A tryptophan stands out on the mostly helical face of this target, a spore coat protein from Bacillota. With a phenylalanine and a tyrosine on the preceding turns, it forms an aromatic stripe, bordered by polar side chains. The binder is a nanobody of 120 residues. All structures here are models, and every gain or loss in binding comes from calculation, not experiment.

Target: MKNIATKELNYVKDFLSWELLSAKKCYQYAQQETNPQRKQLFMDTVNVHQQNYMSLLNYINQLNNEKNNTNTMNMNQGGQVH

Starting nanobody: QVQLQESGGGLVQAGGSLRLSCAASGRTSGIINMAWFRQTPGKEREFVAAIRMAEGSTLYADSVKGRLTISRGNAKNTVSLQMNVLKPDDTAVYYCAALTIDSGRVDLYWGQGTQVTVSS

Folding the sequences together gives this model.
């Protein structure tokens, strides 16, 4: 059985890429939008995706450090009982 | 902090269809994605599909594209997996997952799994 931190890291990296693409797409839509309320909605959404991107990036960096097993091992080891 | 309740698993004939459902409860305000994974005995857990809860955009594994469809359910924080043209190779325990971000903290929550068995 593969170490769950390694496998989960790959999936979290895919989610990170998904947030980045979404922020870029929302920014493009905002620049094309002429209705001020819809434009602001797109820009608020860009901000959300950027915040999610930074949170996921920080999480990935924690997983890459030797001490980050706690954040992922609870799932893999049935670790809620530990 | 988040509890996931799966339903809809069971036994189905090859070529048949099945609809799985998963509801999230607890501190659900931080959920950004919900997803389905599956696992057969002796193999690693495999990503199946994910949906972004805010706008409904989806992501699929190549192996299931066109046959399995993830969607948001009628109830808040609920997702479904519509499974069509089922094959014996789709036999697995299917797990619901939720990715949360709350005040910068990221967590990944899992359901208990529901068995799907496709007989030939």

Numbering runs sequentially along each chain, with no antibody scheme. At the start, the binder's framework residues Phe37 and Phe47 rest on target Tyr11, and its CDR2 meets Trp18. Its CDR3 covers Phe15 and a second helical stretch bearing Asn52, Ser55, Leu56 and Tyr59. Each round edits the template, meaning the best design so far, and is judged against it. Edits are always in the binder.

Round 1 makes Arg52→Gln in CDR2, and the design is predicted to bind much better. The arginine lay against target Trp18, hydrogen-bonded to its backbone and to Ser22, and formed a salt bridge with Glu19. Glutamine keeps the Trp18 packing and hydrogen-bonds to both Glu19 and Ser22. Binder Glu55 also picks up target His49, while binder Phe47 leaves Tyr11. A shorter, neutral amide may satisfy this polar patch at a lower cost in desolvation. The edit enters the template.

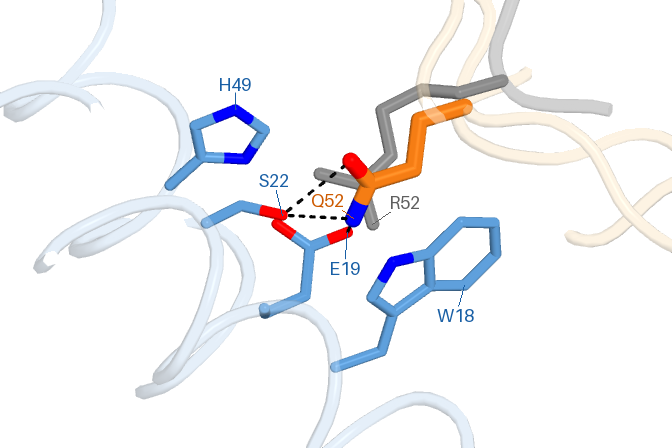
Arg52→Gln beside target Trp18, Glu19, Ser22 and His49, with the old side chain gray, the new one orange and target residues blue. Each close-up shows one of several predicted models, with close polar atoms joined by dashes; the description keeps to bonds found in a majority of the models.

Round 2 pairs Asn33→Ile/Met53→Trp, and computed binding rises sharply. In CDR1, the asparagine only grazed target Phe15, Trp18 and Glu19, whereas isoleucine packs against both rings. Binder Phe47 now reaches Phe15 too. Position 53, in CDR2, has no lasting contact with the target as either residue. A branched hydrocarbon on the aromatic stripe is the likelier explanation, although the pairing leaves the credit unassigned. Both edits are carried forward.

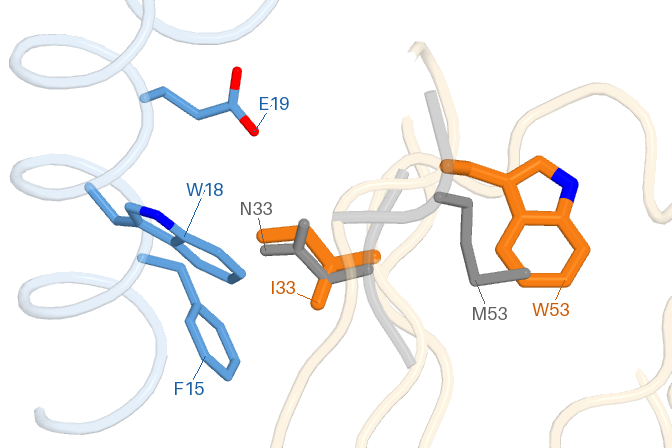
Asn33→Ile/Met53→Trp, with target Phe15, Trp18 and Glu19.

Round 3 tries Ile32→Leu in CDR1, which the calculation strongly disfavors. Either isomer touches target Asn52, so the local contact explains little. Elsewhere, binder Gln52 loses target His49 and binder Asp107 loses Asn3. Branching close to the backbone may help isoleucine hold the loop in shape.

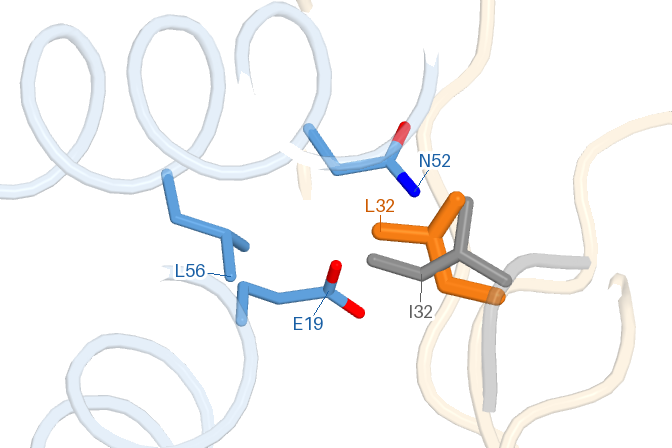
Ile32→Leu near target Glu19, Asn52 and Leu56.

In round 4, Leu108→Glu in CDR3 has a large negative predicted effect. The leucine packs against target Ile4 and Glu8, and its backbone hydrogen-bonds to Asn3. The variant yields no reliable pose, so its contacts are unknown. A carboxylate here would plausibly suit neither the nonpolar Ile4 nor the like-charged Glu8.

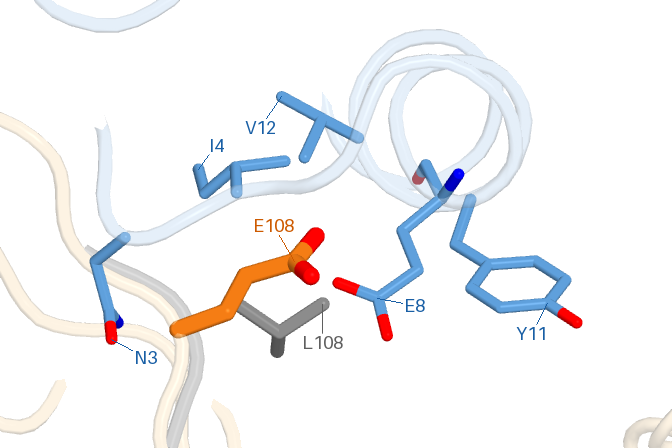
Leu108→Glu laid onto the earlier design's pose, with target Asn3, Ile4, Glu8, Tyr11 and Val12.

Round 5 combines Leu59→Met/Leu99→Trp and is predicted to bind far worse. In CDR2, methionine stays on target Trp18 as leucine did. In CDR3, Leu99 bridged Phe15 and Leu56, but tryptophan touches Val12 and Phe15 instead. Binder Ile101 also comes off Leu56. New contacts from binder Phe47 to Tyr11 and from binder Ser57 to Trp18 apparently cannot compensate. The indole may be too bulky for the space between the helices.

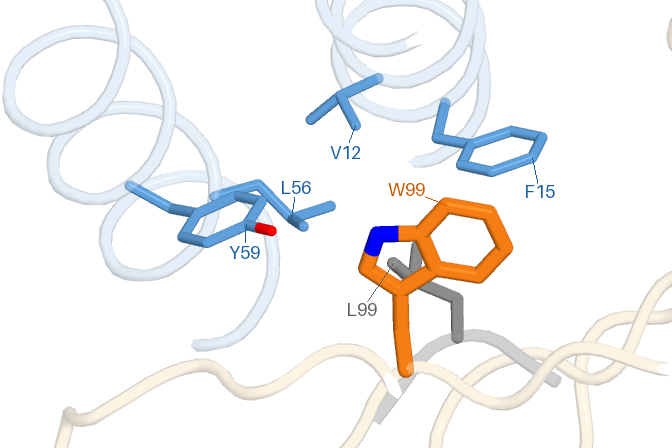
Leu99→Trp among target Val12, Phe15, Leu56 and Tyr59.

Round 6 brings Ile33→Arg/Ser57→Asp, and computed binding drops steeply. Ile33 had been lying on target Phe15 and Trp18, while Ser57, in CDR2, merely brushed Trp18. The variant cannot be placed with confidence. Both edits put charge beside the aromatic stripe, and either could be responsible.

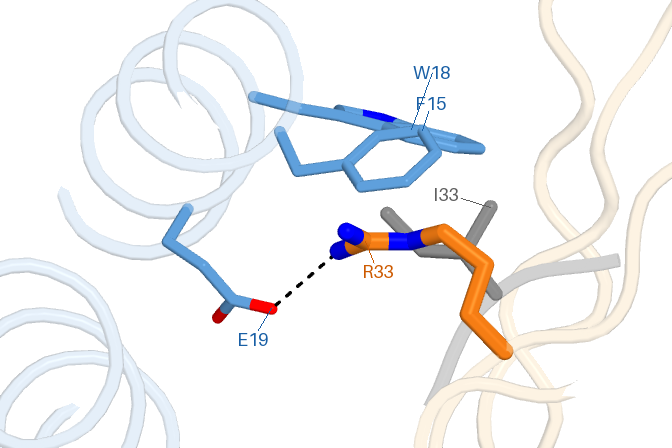
Ile33→Arg next to target Phe15, Trp18 and Glu19.

Round 7, Leu59→Met/Leu99→Phe, is predicted to weaken binding greatly. Methionine spreads from target Trp18 onto Asp14 and Phe15. Phenylalanine keeps Phe15 and adds Tyr11, but gives up Leu56, as does binder Ile101. Binder residues 107 and 108 also slip from target Asn3 and Ile4. The loss of Leu56 echoes round 5 and suggests that a ring at 99 fits poorly, though both rounds share the methionine.

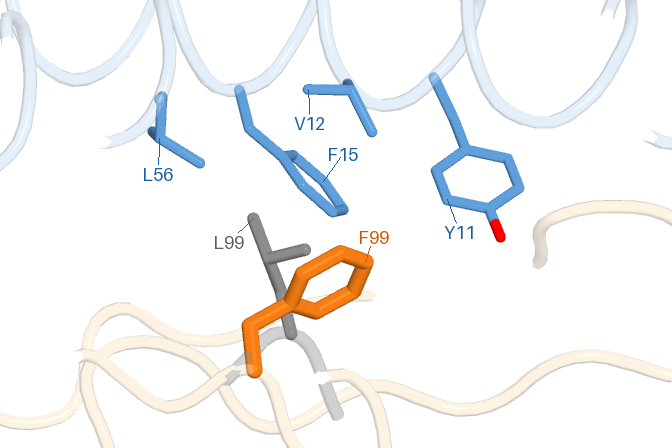
Leu99→Phe among target Tyr11, Val12, Phe15 and Leu56.

Round 8 tests Ile33→Gly/Asp107→Tyr, and the predicted effect is strongly negative. Without a side chain, position 33 no longer packs on target Phe15 and Trp18. In CDR3, tyrosine fails to keep the aspartate's contact with Asn3. The whole binder shifts: its Ala35 meets target Tyr11, but its Ile32 leaves Asn52 and its Phe47 leaves Phe15. The gap opened at 33 may drive this rearrangement.

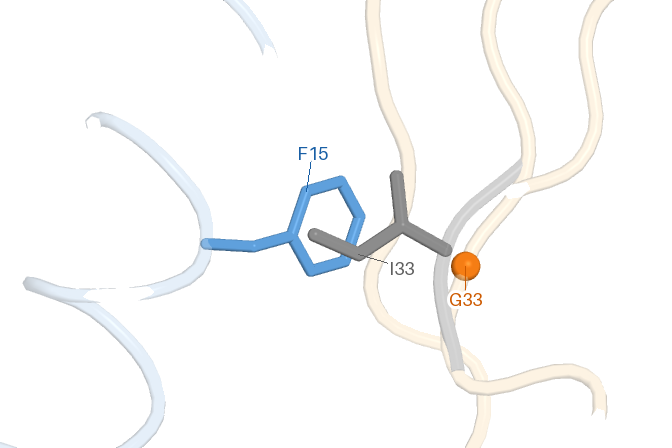
Ile33→Gly with target Phe15, the old binder laid onto the new pose.

In round 9, Ile33→Thr/Leu99→Phe is heavily disfavored by the calculation. Threonine is branched like isoleucine, but smaller and polar, and it only skims the target's aromatic rings. Phe99 holds Phe15 without Leu56. Binder Ile101 again loses Leu56, and binder Gln52 loses its hydrogen bond to Glu19. Each edit removes nonpolar packing, so both may contribute.

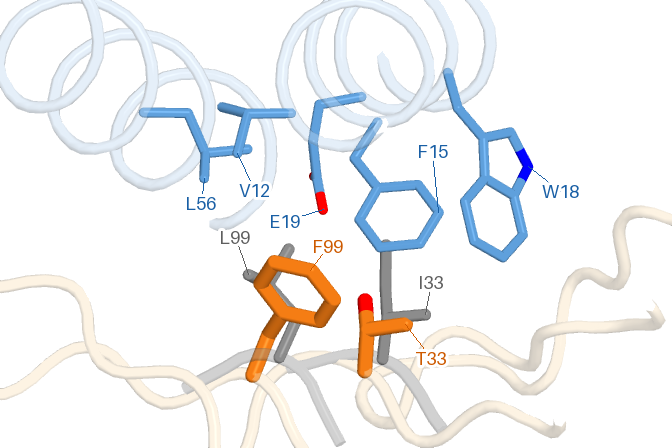
Ile33→Thr/Leu99→Phe, with target Val12, Phe15, Trp18, Glu19 and Leu56.

Round 10 introduces Ile32→Trp/Asp107→Gln, and the design is predicted to bind much worse. Tryptophan keeps target Asn52, reaches Leu56 and hydrogen-bonds to Glu19, while glutamine drops the contact with Asn3. Binder Leu99 loses Leu56, and the backbone hydrogen bond between binder Arg45 and target Tyr11 disappears. The large ring may win its contacts by displacing better-fitting neighbors.

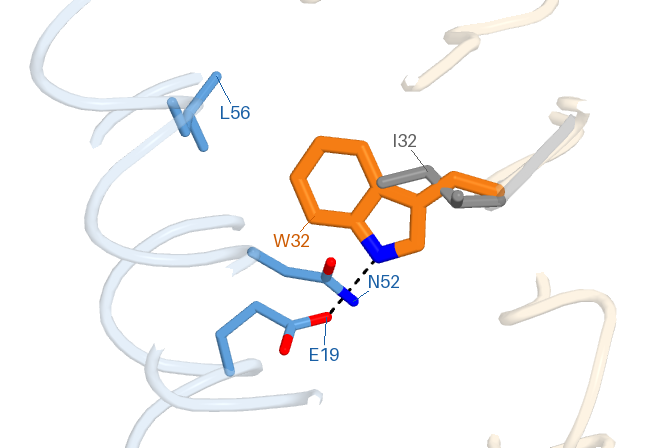
Ile32→Trp with target Glu19, Asn52 and Leu56, the old binder laid onto the new pose.

Round 11 makes Val106→Trp in CDR3, and computed binding goes down by a wide margin. Valine sits on target Leu56 and Tyr59, and tryptophan adds Val12 and Leu63 to these. Yet binder Asp107, Leu108 and Trp110 lose their packing on target Asn3, Ile4 and Glu8, respectively. The extra bulk seems to lever the following stretch of the binder off the target's N-terminal end.

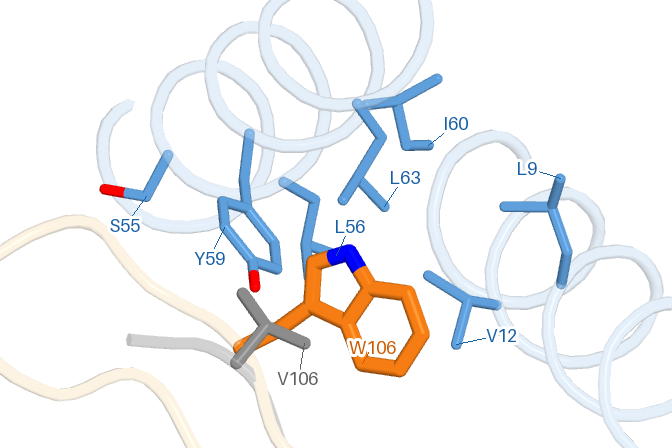
Val106→Trp among target Val12, Leu56, Tyr59 and Leu63.

Round 12 tries Val106→Leu, which is predicted to weaken binding severely. Leucine touches the same target residues as valine, Leu56 and Tyr59. However, binder Ile101 loses Leu56, and the contacts with Asn3 and Ile4 go as well. Together with the tryptophan, this suggests that position 106 has little room for anything beyond valine.

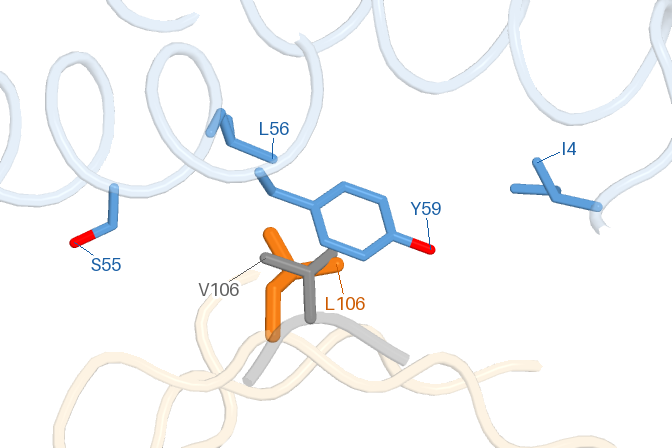
Val106→Leu beside target Ile4, Ser55, Leu56 and Tyr59.

Round 13 turns to Gln52→Tyr, with a large negative predicted effect. Glutamine fits between target Trp18 and His49 while hydrogen-bonding to Glu19 and Ser22. With tyrosine, no dependable pose emerges. A rigid ring with its hydroxyl at the far end probably cannot reproduce the amide's geometry.

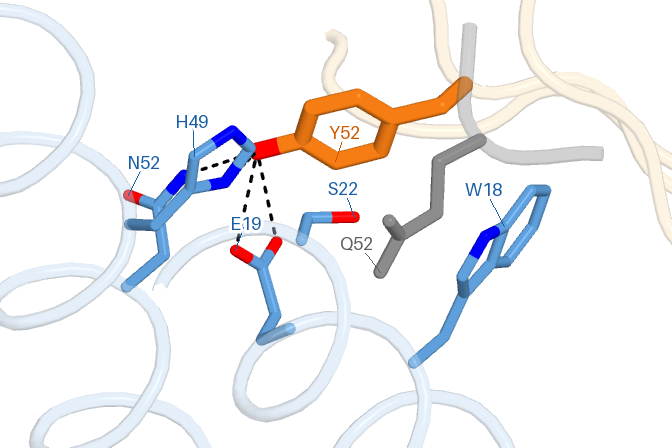
Gln52→Tyr near target Trp18, Glu19, Ser22, His49 and Asn52.

In round 14, Ile51→Ala leaves computed binding about the same. This CDR2 position makes only glancing contact with target Trp18 before and after, so its side chain appears to add little to the interface. The template keeps isoleucine.

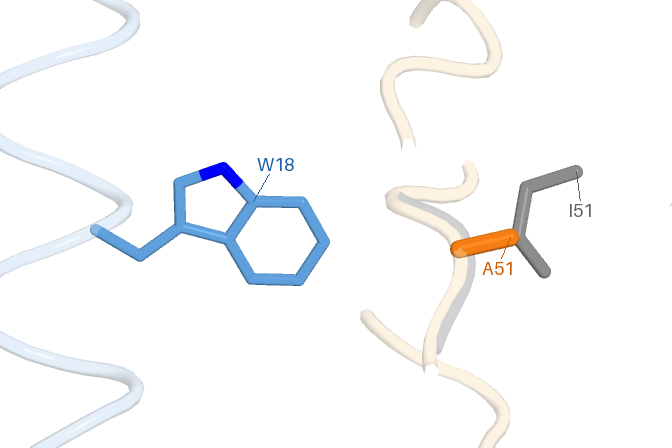
Ile51→Ala near target Trp18.

Round 15 pairs Glu55→Leu/Ile101→Leu and is predicted to bind worse. In CDR2, leucine retains the glutamate's contact with target Thr45 but loses the packing and hydrogen bond with His49. In CDR3, Leu101 keeps Asn52 and Ser55 but misses Leu56. Binder Arg105 and Val106 gain target Met1 and Ile4, apparently too little to make up the difference. Either edit could account for the decline.

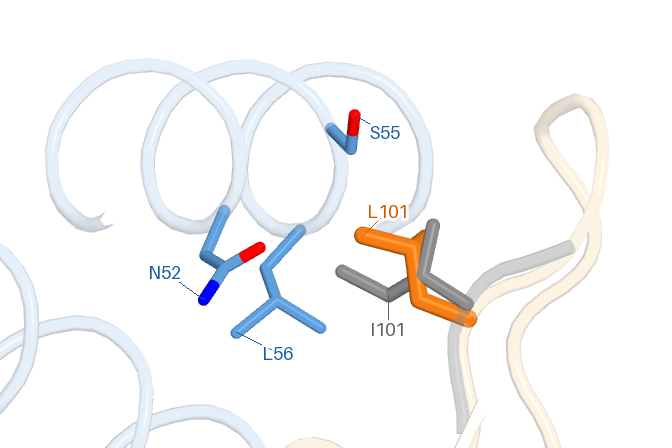
Ile101→Leu against target Asn52, Ser55 and Leu56.

Round 16 combines Glu55→Gly/Leu59→Asn, and the calculation favors it. Glycine gives up target His49 and hardly reaches Thr45, while asparagine stays on Trp18 in place of leucine. Binder Ala54 now packs against target Val48, although binder Phe47 and Ala50 leave Phe15. Glycine's small size and backbone freedom may let the tip of CDR2 settle against the helix, but the two edits are not tested apart. Both join the template.

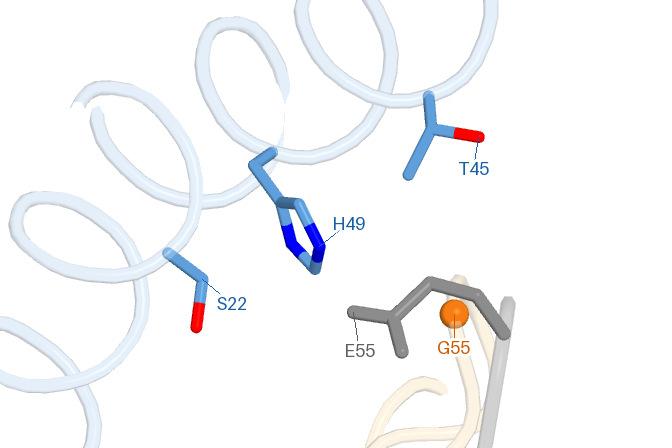
Glu55→Gly near target Ser22, Thr45 and His49.

Round 17 applies Ile32→Asn/Thr58→Met, and computed binding falls a long way. Asparagine trades packing on target Asn52 for a hydrogen bond to Glu19. Position 58, in CDR2, stays at the fringe of Trp18 either way. Binder Gln52 loses target His49, as it has with every replacement of Ile32, and binder Leu108 loses Ile4. This fits the idea that isoleucine helps position the neighboring loops.

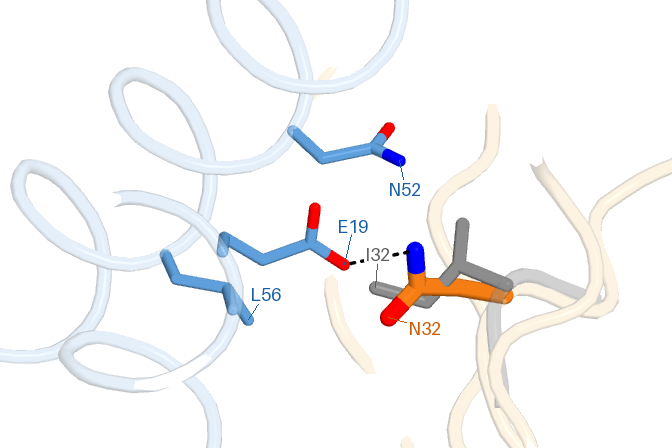
Ile32→Asn near target Glu19, Asn52 and Leu56.

Round 18, Ala54→Gly/Leu108→Arg, is strongly disfavored by the calculation. Ala54 had packed on target Val48, with a backbone hydrogen bond to His49, and Leu108 had covered Ile4 and Glu8. The variant has no trustworthy pose. Arginine might have been expected to pair with Glu8, but designs with either charge at 108 have now fared badly, which suggests that nonpolar packing matters there. Losing the alanine's methyl group may also hurt.

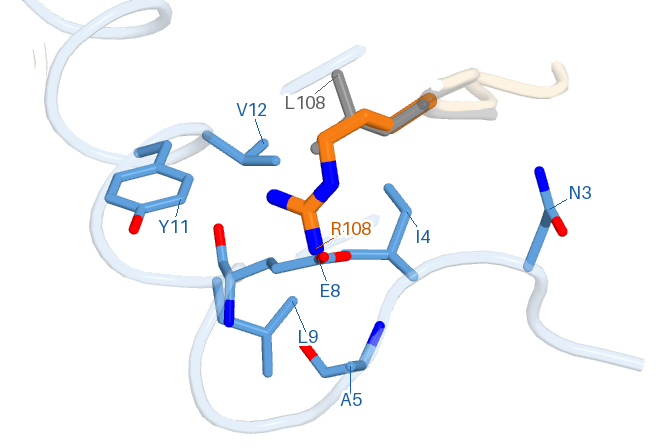
Leu108→Arg laid onto the earlier design's pose, with target Asn3, Ile4, Glu8 and Tyr11.

Round 19 makes the reversion Gln52→Arg, and the design is predicted to bind far worse. Arginine keeps target Trp18, His49 and Ser22 and restores the salt bridge to Glu19. But binder Ala54 loses Val48, and binder Leu108 and Trp110 lose their packing on Ile4 and Glu8. The longer side chain may keep the binder from seating fully. As in round 1, glutamine is favored despite lacking the salt bridge.

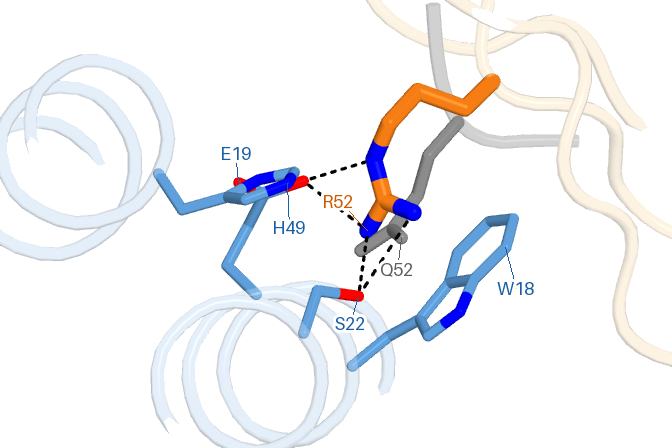
Gln52→Arg beside target Trp18, Glu19, Ser22 and His49.

The best design overall comes from round 16 and carries Asn33→Ile/Arg52→Gln/Met53→Trp/Glu55→Gly/Leu59→Asn. It is predicted to bind much better than the starting nanobody, and its interface is modelled with confidence.

Final nanobody: QVQLQESGGGLVQAGGSLRLSCAASGRTSGIIIMAWFRQTPGKEREFVAAIQWAGGSTNYADSVKGRLTISRGNAKNTVSLQMNVLKPDDTAVYYCAALTIDSGRVDLYWGQGTQVTVSS

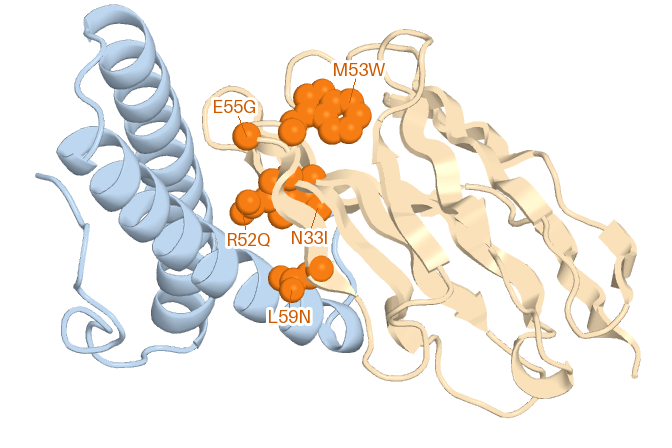
The whole final complex, with the target pale blue, the binder pale orange and the side chains that differ from the start shown as orange spheres.

For this target, the predictions favor close-fitting side chains of moderate size. Target Phe15 and Trp18 are best met by isoleucine at binder position 33, with Ala50 and Asn59 also against Trp18. The polar patch of Glu19 and Ser22 prefers a neutral amide at binder position 52 over arginine or tyrosine. Nearby, the favored CDR2 tip is small, with Ala54 against target Val48 and His49, followed by glycine.

The target's Asn52, Leu56 and Tyr59 call for aliphatic partners: binder Ile32, Leu99, Ile101 and Val106. Even leucine in place of Ile32 or Val106 is strongly disfavored. Binder Asp107 and Leu108 hold the target's N-terminal end, while framework Phe37, Arg45 and Trp110 secure Tyr11, with Trp110 also on Glu8.

The calculations argue against aromatic rings at binder positions 32, 99 and 106, charge at 33 or 108, and a tiny or polar residue at 33, though most of this evidence comes from paired edits. Above all, they disfavor a new contact, even a salt bridge, that comes at the cost of packing on target Leu56 or the N-terminal end.